# Substitutions in a nanobody designed against DWA2

The target was WD repeat-containing protein DWA2 from Arabidopsis thaliana.

Target sequence: MQGGSSGIGYGLKYQARCISDVKADRDHTSFLTGTLSLKEENEVHLLRLSSGGSELLCEGLFSHPNEIWDLASSPFDQRIFSTVFSTGDSYGAAIWQIPEPYGQSNSSTLECVASLDAHVGKINCVLWCPSGNSDKLISMDEQNLVFWSLDSSKKSAEVLSKESAGMRHSLSGGAWNPHDVNSVAATSESSIQFWDLRTMKKNNSIERAHVRNVDYNLKREHILVSADDESGIHLWDLRKTKFPVQELPGHTHWTWAVRCNPEYEELILSVGTDSAVNLWFASASSEHKTSESPVEASRQRVNPLLNSYTDYEDSVYGLAWSSREPWIFASLSYDGRVVIESVKPFLPRR

Starting nanobody, numbered sequentially along the chain: QLQLVESGGGLVQAGGSLRLSCTASGRTYAMGWFRQGPGKEREFVAYISGSGGSTYYADSVKGRFTISRDNAKNTLYLQMNSLKSEDTAVYYCAAEGWSYGLDSWGKGTRVTVSS

All structures and outcomes were computed, and none was tested in the laboratory.

## Step 1: Asp30, Ser47 and Asn99

The binder received aspartate in place of Ala30, serine in place of Tyr47 and asparagine in place of Ser99. Predicted binding remained equally poor. Neither design could be placed reliably on the target, so there were no contacts to compare, and the starting sequence remained the baseline.

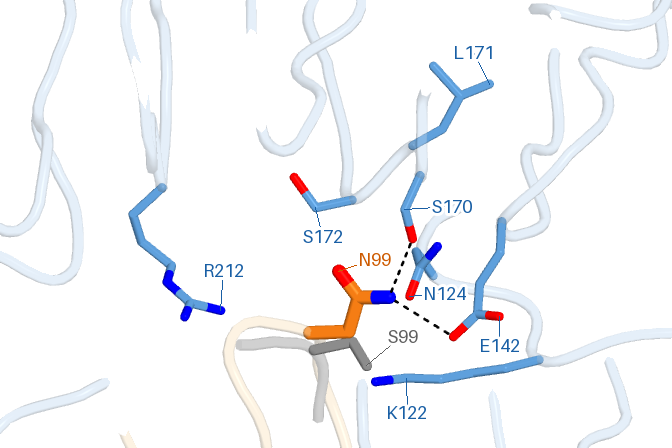
Asparagine (orange) in place of binder Ser99 (gray), with target residues including Lys122, Asn124 and Ser172 in blue. Here and below, any dashes link polar atoms that lie close in one sampled model; the text follows the consensus of the predictions, so the two can differ.

## Step 2: Trp47 and Thr99

With tryptophan in place of Tyr47 and threonine in place of Ser99, predicted binding was far stronger. A defined pose emerged, in which Trp47 lay against target Leu38 and hydrogen-bonded to target Tyr334. Thr99 formed hydrogen bonds with target Lys122 and Asn124, polar partners suited to a small hydroxyl-bearing residue. The two contributions could not be separated, and both substitutions entered the baseline.

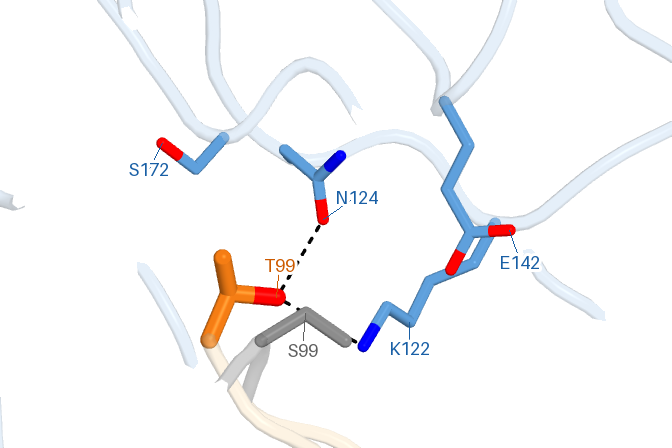
Threonine in place of binder Ser99, with target Lys122, Asn124, Glu142 and Ser172.

## Step 3: Gln27, Gln29 and Glu97

Glutamine in place of both Arg27 and Tyr29, with glutamate in place of Gly97, made predicted binding far weaker. The pose became uncertain. Arg27 had formed salt bridges with target Asp229 and Glu230, while Tyr29 had hydrogen-bonded to target Arg212 and rested against target Trp254 and Trp256. Glutamine offers neither a charge nor a ring, which may explain the loss, although Glu97 could also have contributed. The baseline was kept.

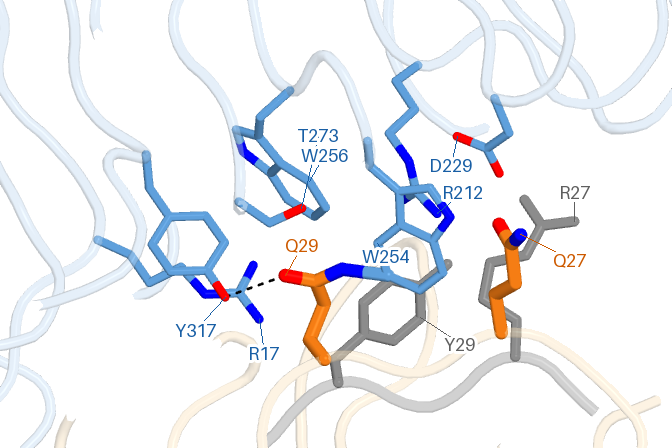
Glutamine in place of binder Arg27 and Tyr29, with target Arg212, Asp229, Trp254 and Trp256.

## Step 4: Ser99, Met102 and Val104

This step combined serine in place of Thr99, methionine in place of Leu102 and valine in place of Ser104. Predicted binding was much weaker, and no reliable pose remained. Thr99 had hydrogen-bonded to the target, whereas Leu102 had only grazed target Trp69 and Tyr91, and Ser104 had lacked a steady partner. These contacts did not establish which substitution was responsible, and none was retained.

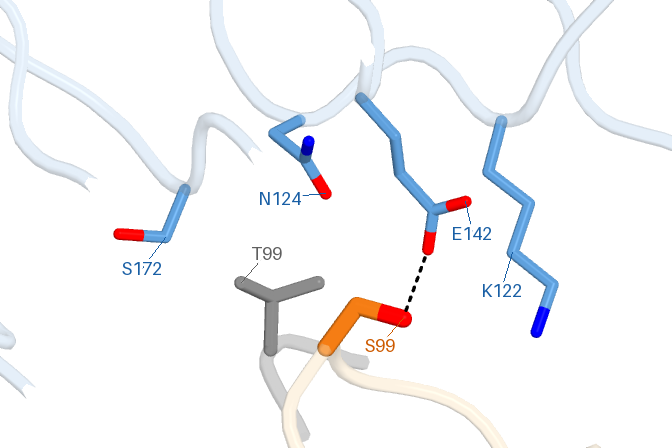
Serine in place of binder Thr99, with target Lys122, Asn124 and Ser172.

## Step 5: Glu30, Ser47, Thr49 and Ser99

The binder received glutamate in place of Ala30, threonine in place of Ser49, and serine in place of both Trp47 and Thr99. Predicted binding became stronger. Where Ala30 had only brushed target Tyr334, the longer, acidic Glu30 packed against it, formed a salt bridge with target Arg17 and hydrogen-bonded to target Tyr317.

These gains may have outweighed several losses. Ser47 scarcely reached target Leu38, Thr49 lacked the hydrogen bond to target Asp314, and Ser99 kept only the bond to target Asn124. All four substitutions were carried forward, showing that Thr99 was dispensable in this setting.

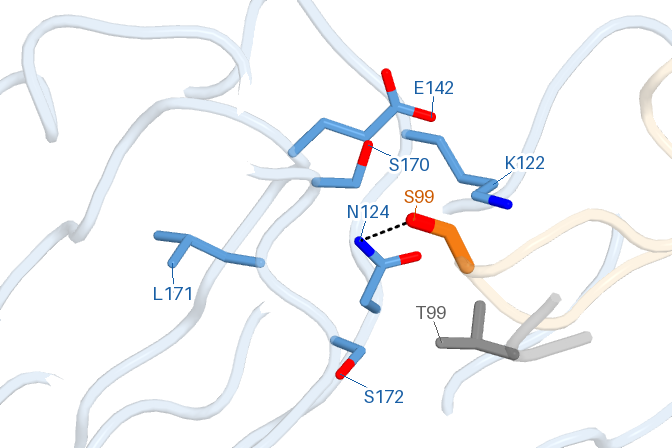
Serine in place of binder Thr99, with target Lys122, Asn124, Ser170 and Ser172.

## Step 6: His29 and Ser49

Histidine in place of Tyr29 and serine in place of Thr49 left predicted binding about the same. The smaller ring preserved contacts with target Arg212, Trp254 and Trp256 but lost the hydrogen bond to target Asp229. Ser49 regained its bond to target Asp314, so gains and losses may have balanced. The baseline was unchanged.

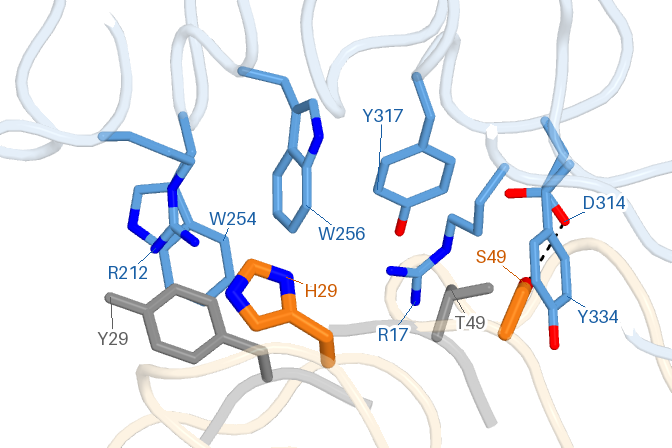
Histidine in place of binder Tyr29 and serine in place of Thr49, with target Arg212, Trp254, Trp256 and Asp314.

## Step 7: Trp29 and Leu98

Tryptophan in place of Tyr29 and leucine in place of Trp98 gave far weaker predicted binding, with no dependable pose. Trp98 had hydrogen-bonded to target Ser172 and covered target Ser188, Glu189, His210, Val211 and Arg212. Leucine probably could not fill that broad site, and the larger ring at binder position 29 may have fitted poorly. Both were discarded.

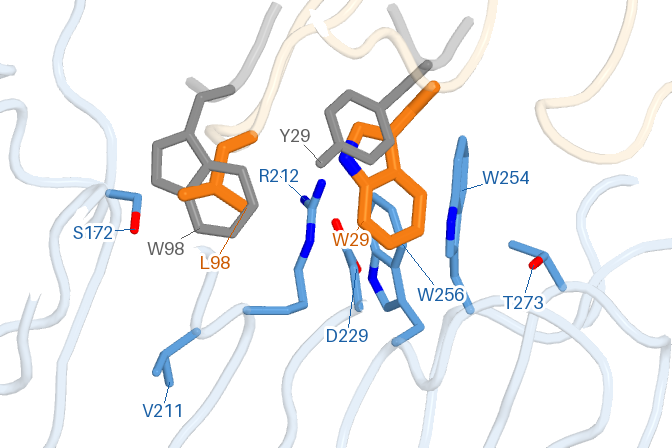
Leucine in place of binder Trp98 and tryptophan in place of Tyr29, with target Ser172, Arg212, Trp254 and Trp256.

## Step 8: Ser49 and Phe100

With serine in place of Thr49 and phenylalanine in place of Tyr100, predicted binding hardly changed. Phe100 kept the packing against target Trp69 and Asn124 and the backbone hydrogen bond to target Lys122, suggesting that the tyrosine hydroxyl mattered little. Ser49 again bonded to target Asp314, while binder Trp98 lost its bond to target Ser172. Neither substitution was adopted.

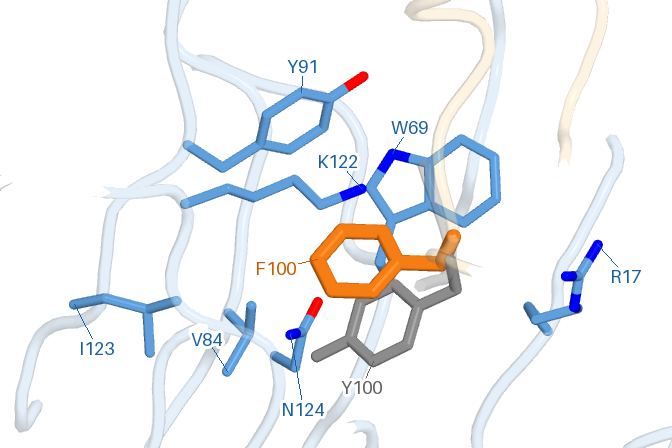
Phenylalanine in place of binder Tyr100, with target Trp69, Val84, Tyr91, Lys122 and Asn124.

## Step 9: Ser49, Pro50 and Ser52

Serine in place of Thr49 was combined with proline in place of Gly50 and serine in place of Gly52. Predicted binding was far stronger. The glycines had made little or no contact, whereas Pro50 sat against target Trp254 and both serines hydrogen-bonded to target Asp314, whose carboxylate suits hydroxyl donors. Replacing two glycines may also have stiffened the loop. Although binder Glu30 lost its salt bridge, this design became the baseline.

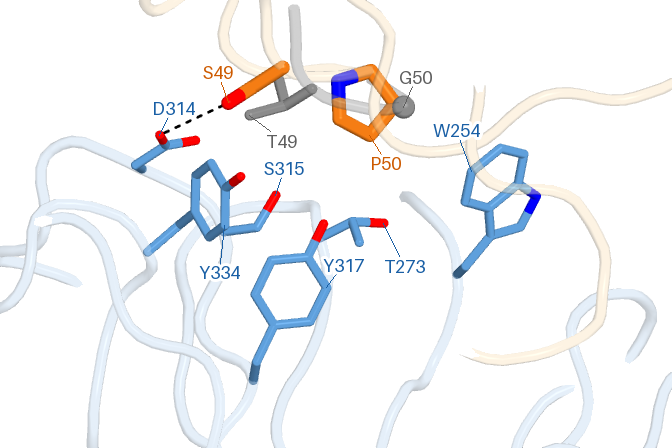
Proline in place of binder Gly50 and serine in place of Thr49, with target Trp254, Asp314 and Tyr334.

## Step 10: Ala32, Gly52 and Tyr104

Alanine in place of Gly32, glycine in place of Ser52 and tyrosine in place of Ser104 probably weakened predicted binding. Target Asp314 lost its hydrogen bonds from binder positions 49 and 52, a plausible cause. Positions 32 and 104 made no persistent target contact before or after. The baseline stood.

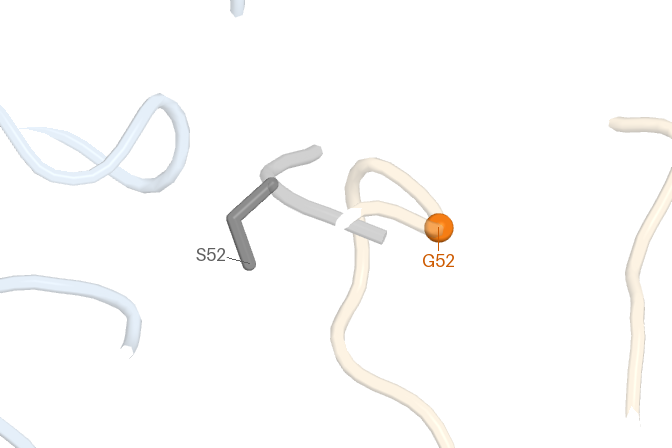
Glycine in place of binder Ser52, with the old binder laid onto the new pose and no target residue close enough to draw.

## Step 11: Gly52 and Arg95

When glycine in place of Ser52 accompanied arginine in place of Ala95, predicted binding was much weaker. The bond from Ser52 to target Asp314 again disappeared. Arg95 found no steady target partner, and its bulk may have disturbed the binder itself, but the contacts alone did not explain so large a loss. The pair was rejected.

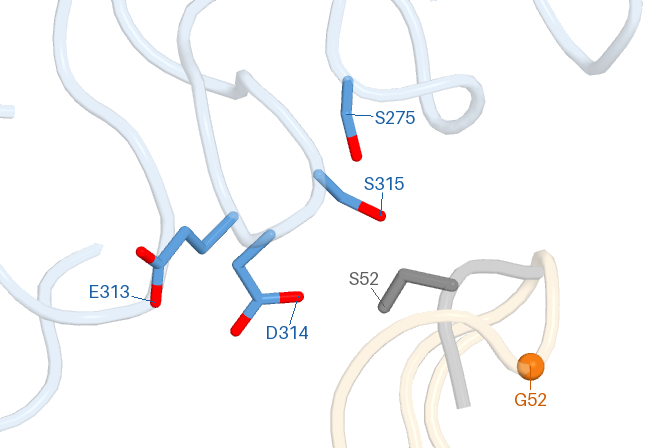
Glycine in place of binder Ser52, with target Ser275, Glu313, Asp314 and Ser315.

## Step 12: His103

Histidine in place of Asp103 left predicted binding essentially unchanged. Aspartate had formed a salt bridge with target Lys122 but also lay near the like charge of target Glu142. Histidine instead packed against target Lys122 and Tyr91 and hydrogen-bonded to the latter. New contacts and reduced repulsion apparently offset the lost salt bridge. Asp103 stayed in the baseline.

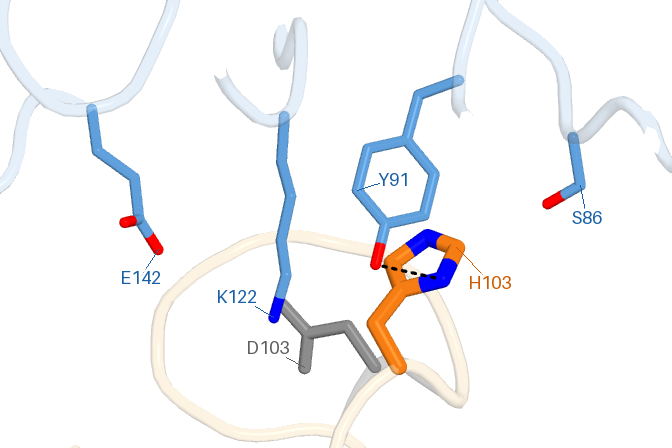
Histidine in place of binder Asp103, with target Tyr91, Lys122 and Glu142.

## Step 13: Gly52 and Tyr102

Glycine in place of Ser52 was paired with tyrosine in place of Leu102, and predicted binding became far weaker. Leu102 had nestled against target Leu38 and Trp69, with a backbone hydrogen bond to target Tyr91. The larger tyrosine made only glancing contacts, suggesting a poor fit. Binder positions 49 and 52 also lost their bonds to target Asp314, so either substitution could have been costly. Neither was kept.

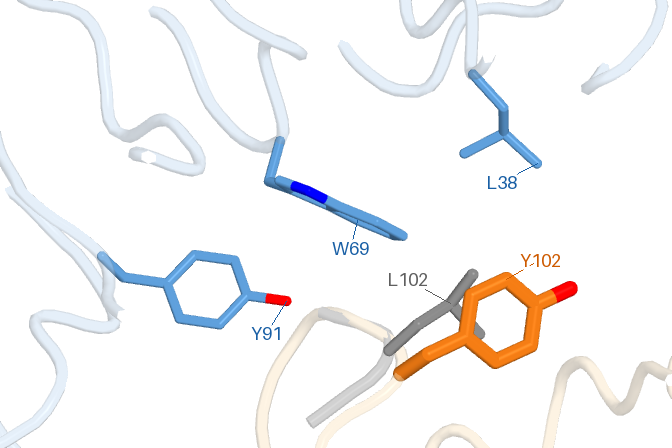
Tyrosine in place of binder Leu102, with target Leu38, Trp69 and Tyr91.

## Step 14: Tyr98

Tyrosine in place of Trp98 made predicted binding weaker. Local contacts did not explain this, since tyrosine reached the same residues and added hydrogen bonds to the backbone of target Ser188 and Val211. A shifted pose may have been responsible: binder Pro50 lost its packing against target Trp254, and binder Glu30 and Asp59 approached the like charges of target Asp314 and Glu40, respectively. Trp98 was retained.

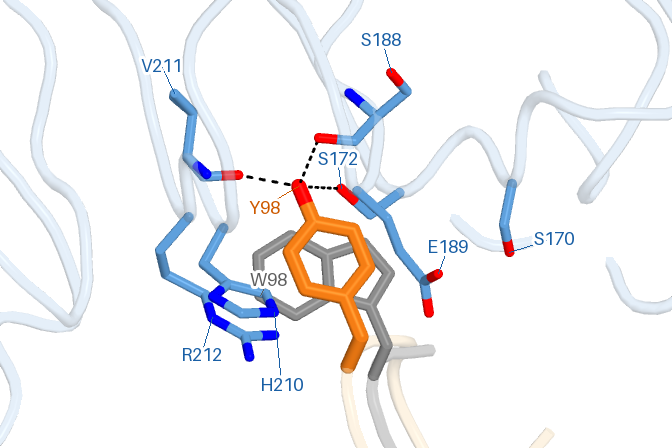
Tyrosine in place of binder Trp98, with target Ser172, Ser188, Val211 and Arg212.

## The final design and what the predictions favored

The best design came from step 9, with far stronger predicted binding than the start and a confidently modelled interface. It differed from the starting sequence at Glu30, Ser47, Pro50 and Ser52.

Final sequence: QLQLVESGGGLVQAGGSLRLSCTASGRTYEMGWFRQGPGKEREFVASISPSSGSTYYADSVKGRFTISRDNAKNTLYLQMNSLKSEDTAVYYCAAEGWSYGLDSWGKGTRVTVSS

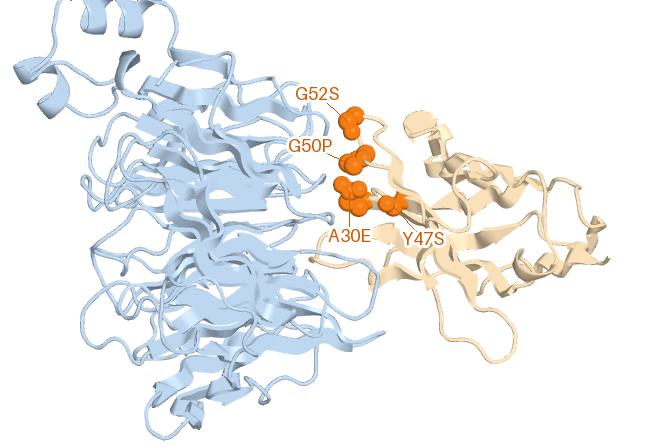
The final complex, with the target pale blue, the binder pale orange and side chains that differ from the start as orange spheres.

The predictions favored a binder with a positive side chain at position 27, facing target Asp229 and Glu230, and tyrosine or histidine at 29, against target Trp254 and Trp256. They also favored Pro50 flanked by serines at 49 and 52, which joined binder Tyr56 in hydrogen-bonding to target Asp314. Binder Glu30 bonded to target Tyr317, while the untested binder residues Arg42 and Glu96 formed salt bridges with target Asp89 and Arg17, respectively.

In the binder's third variable loop, the preferred pattern was tryptophan at 98, an aromatic ring at 100, leucine at 102 and either aspartate or histidine at 103. Only the comparisons at 98 and 103 came from single substitutions, so the other preferences were less certain. With that caveat, the predictions argued against glutamine at 27 and 29, glycine at 52, arginine at 95, tyrosine at 102 and a smaller side chain in place of Trp98.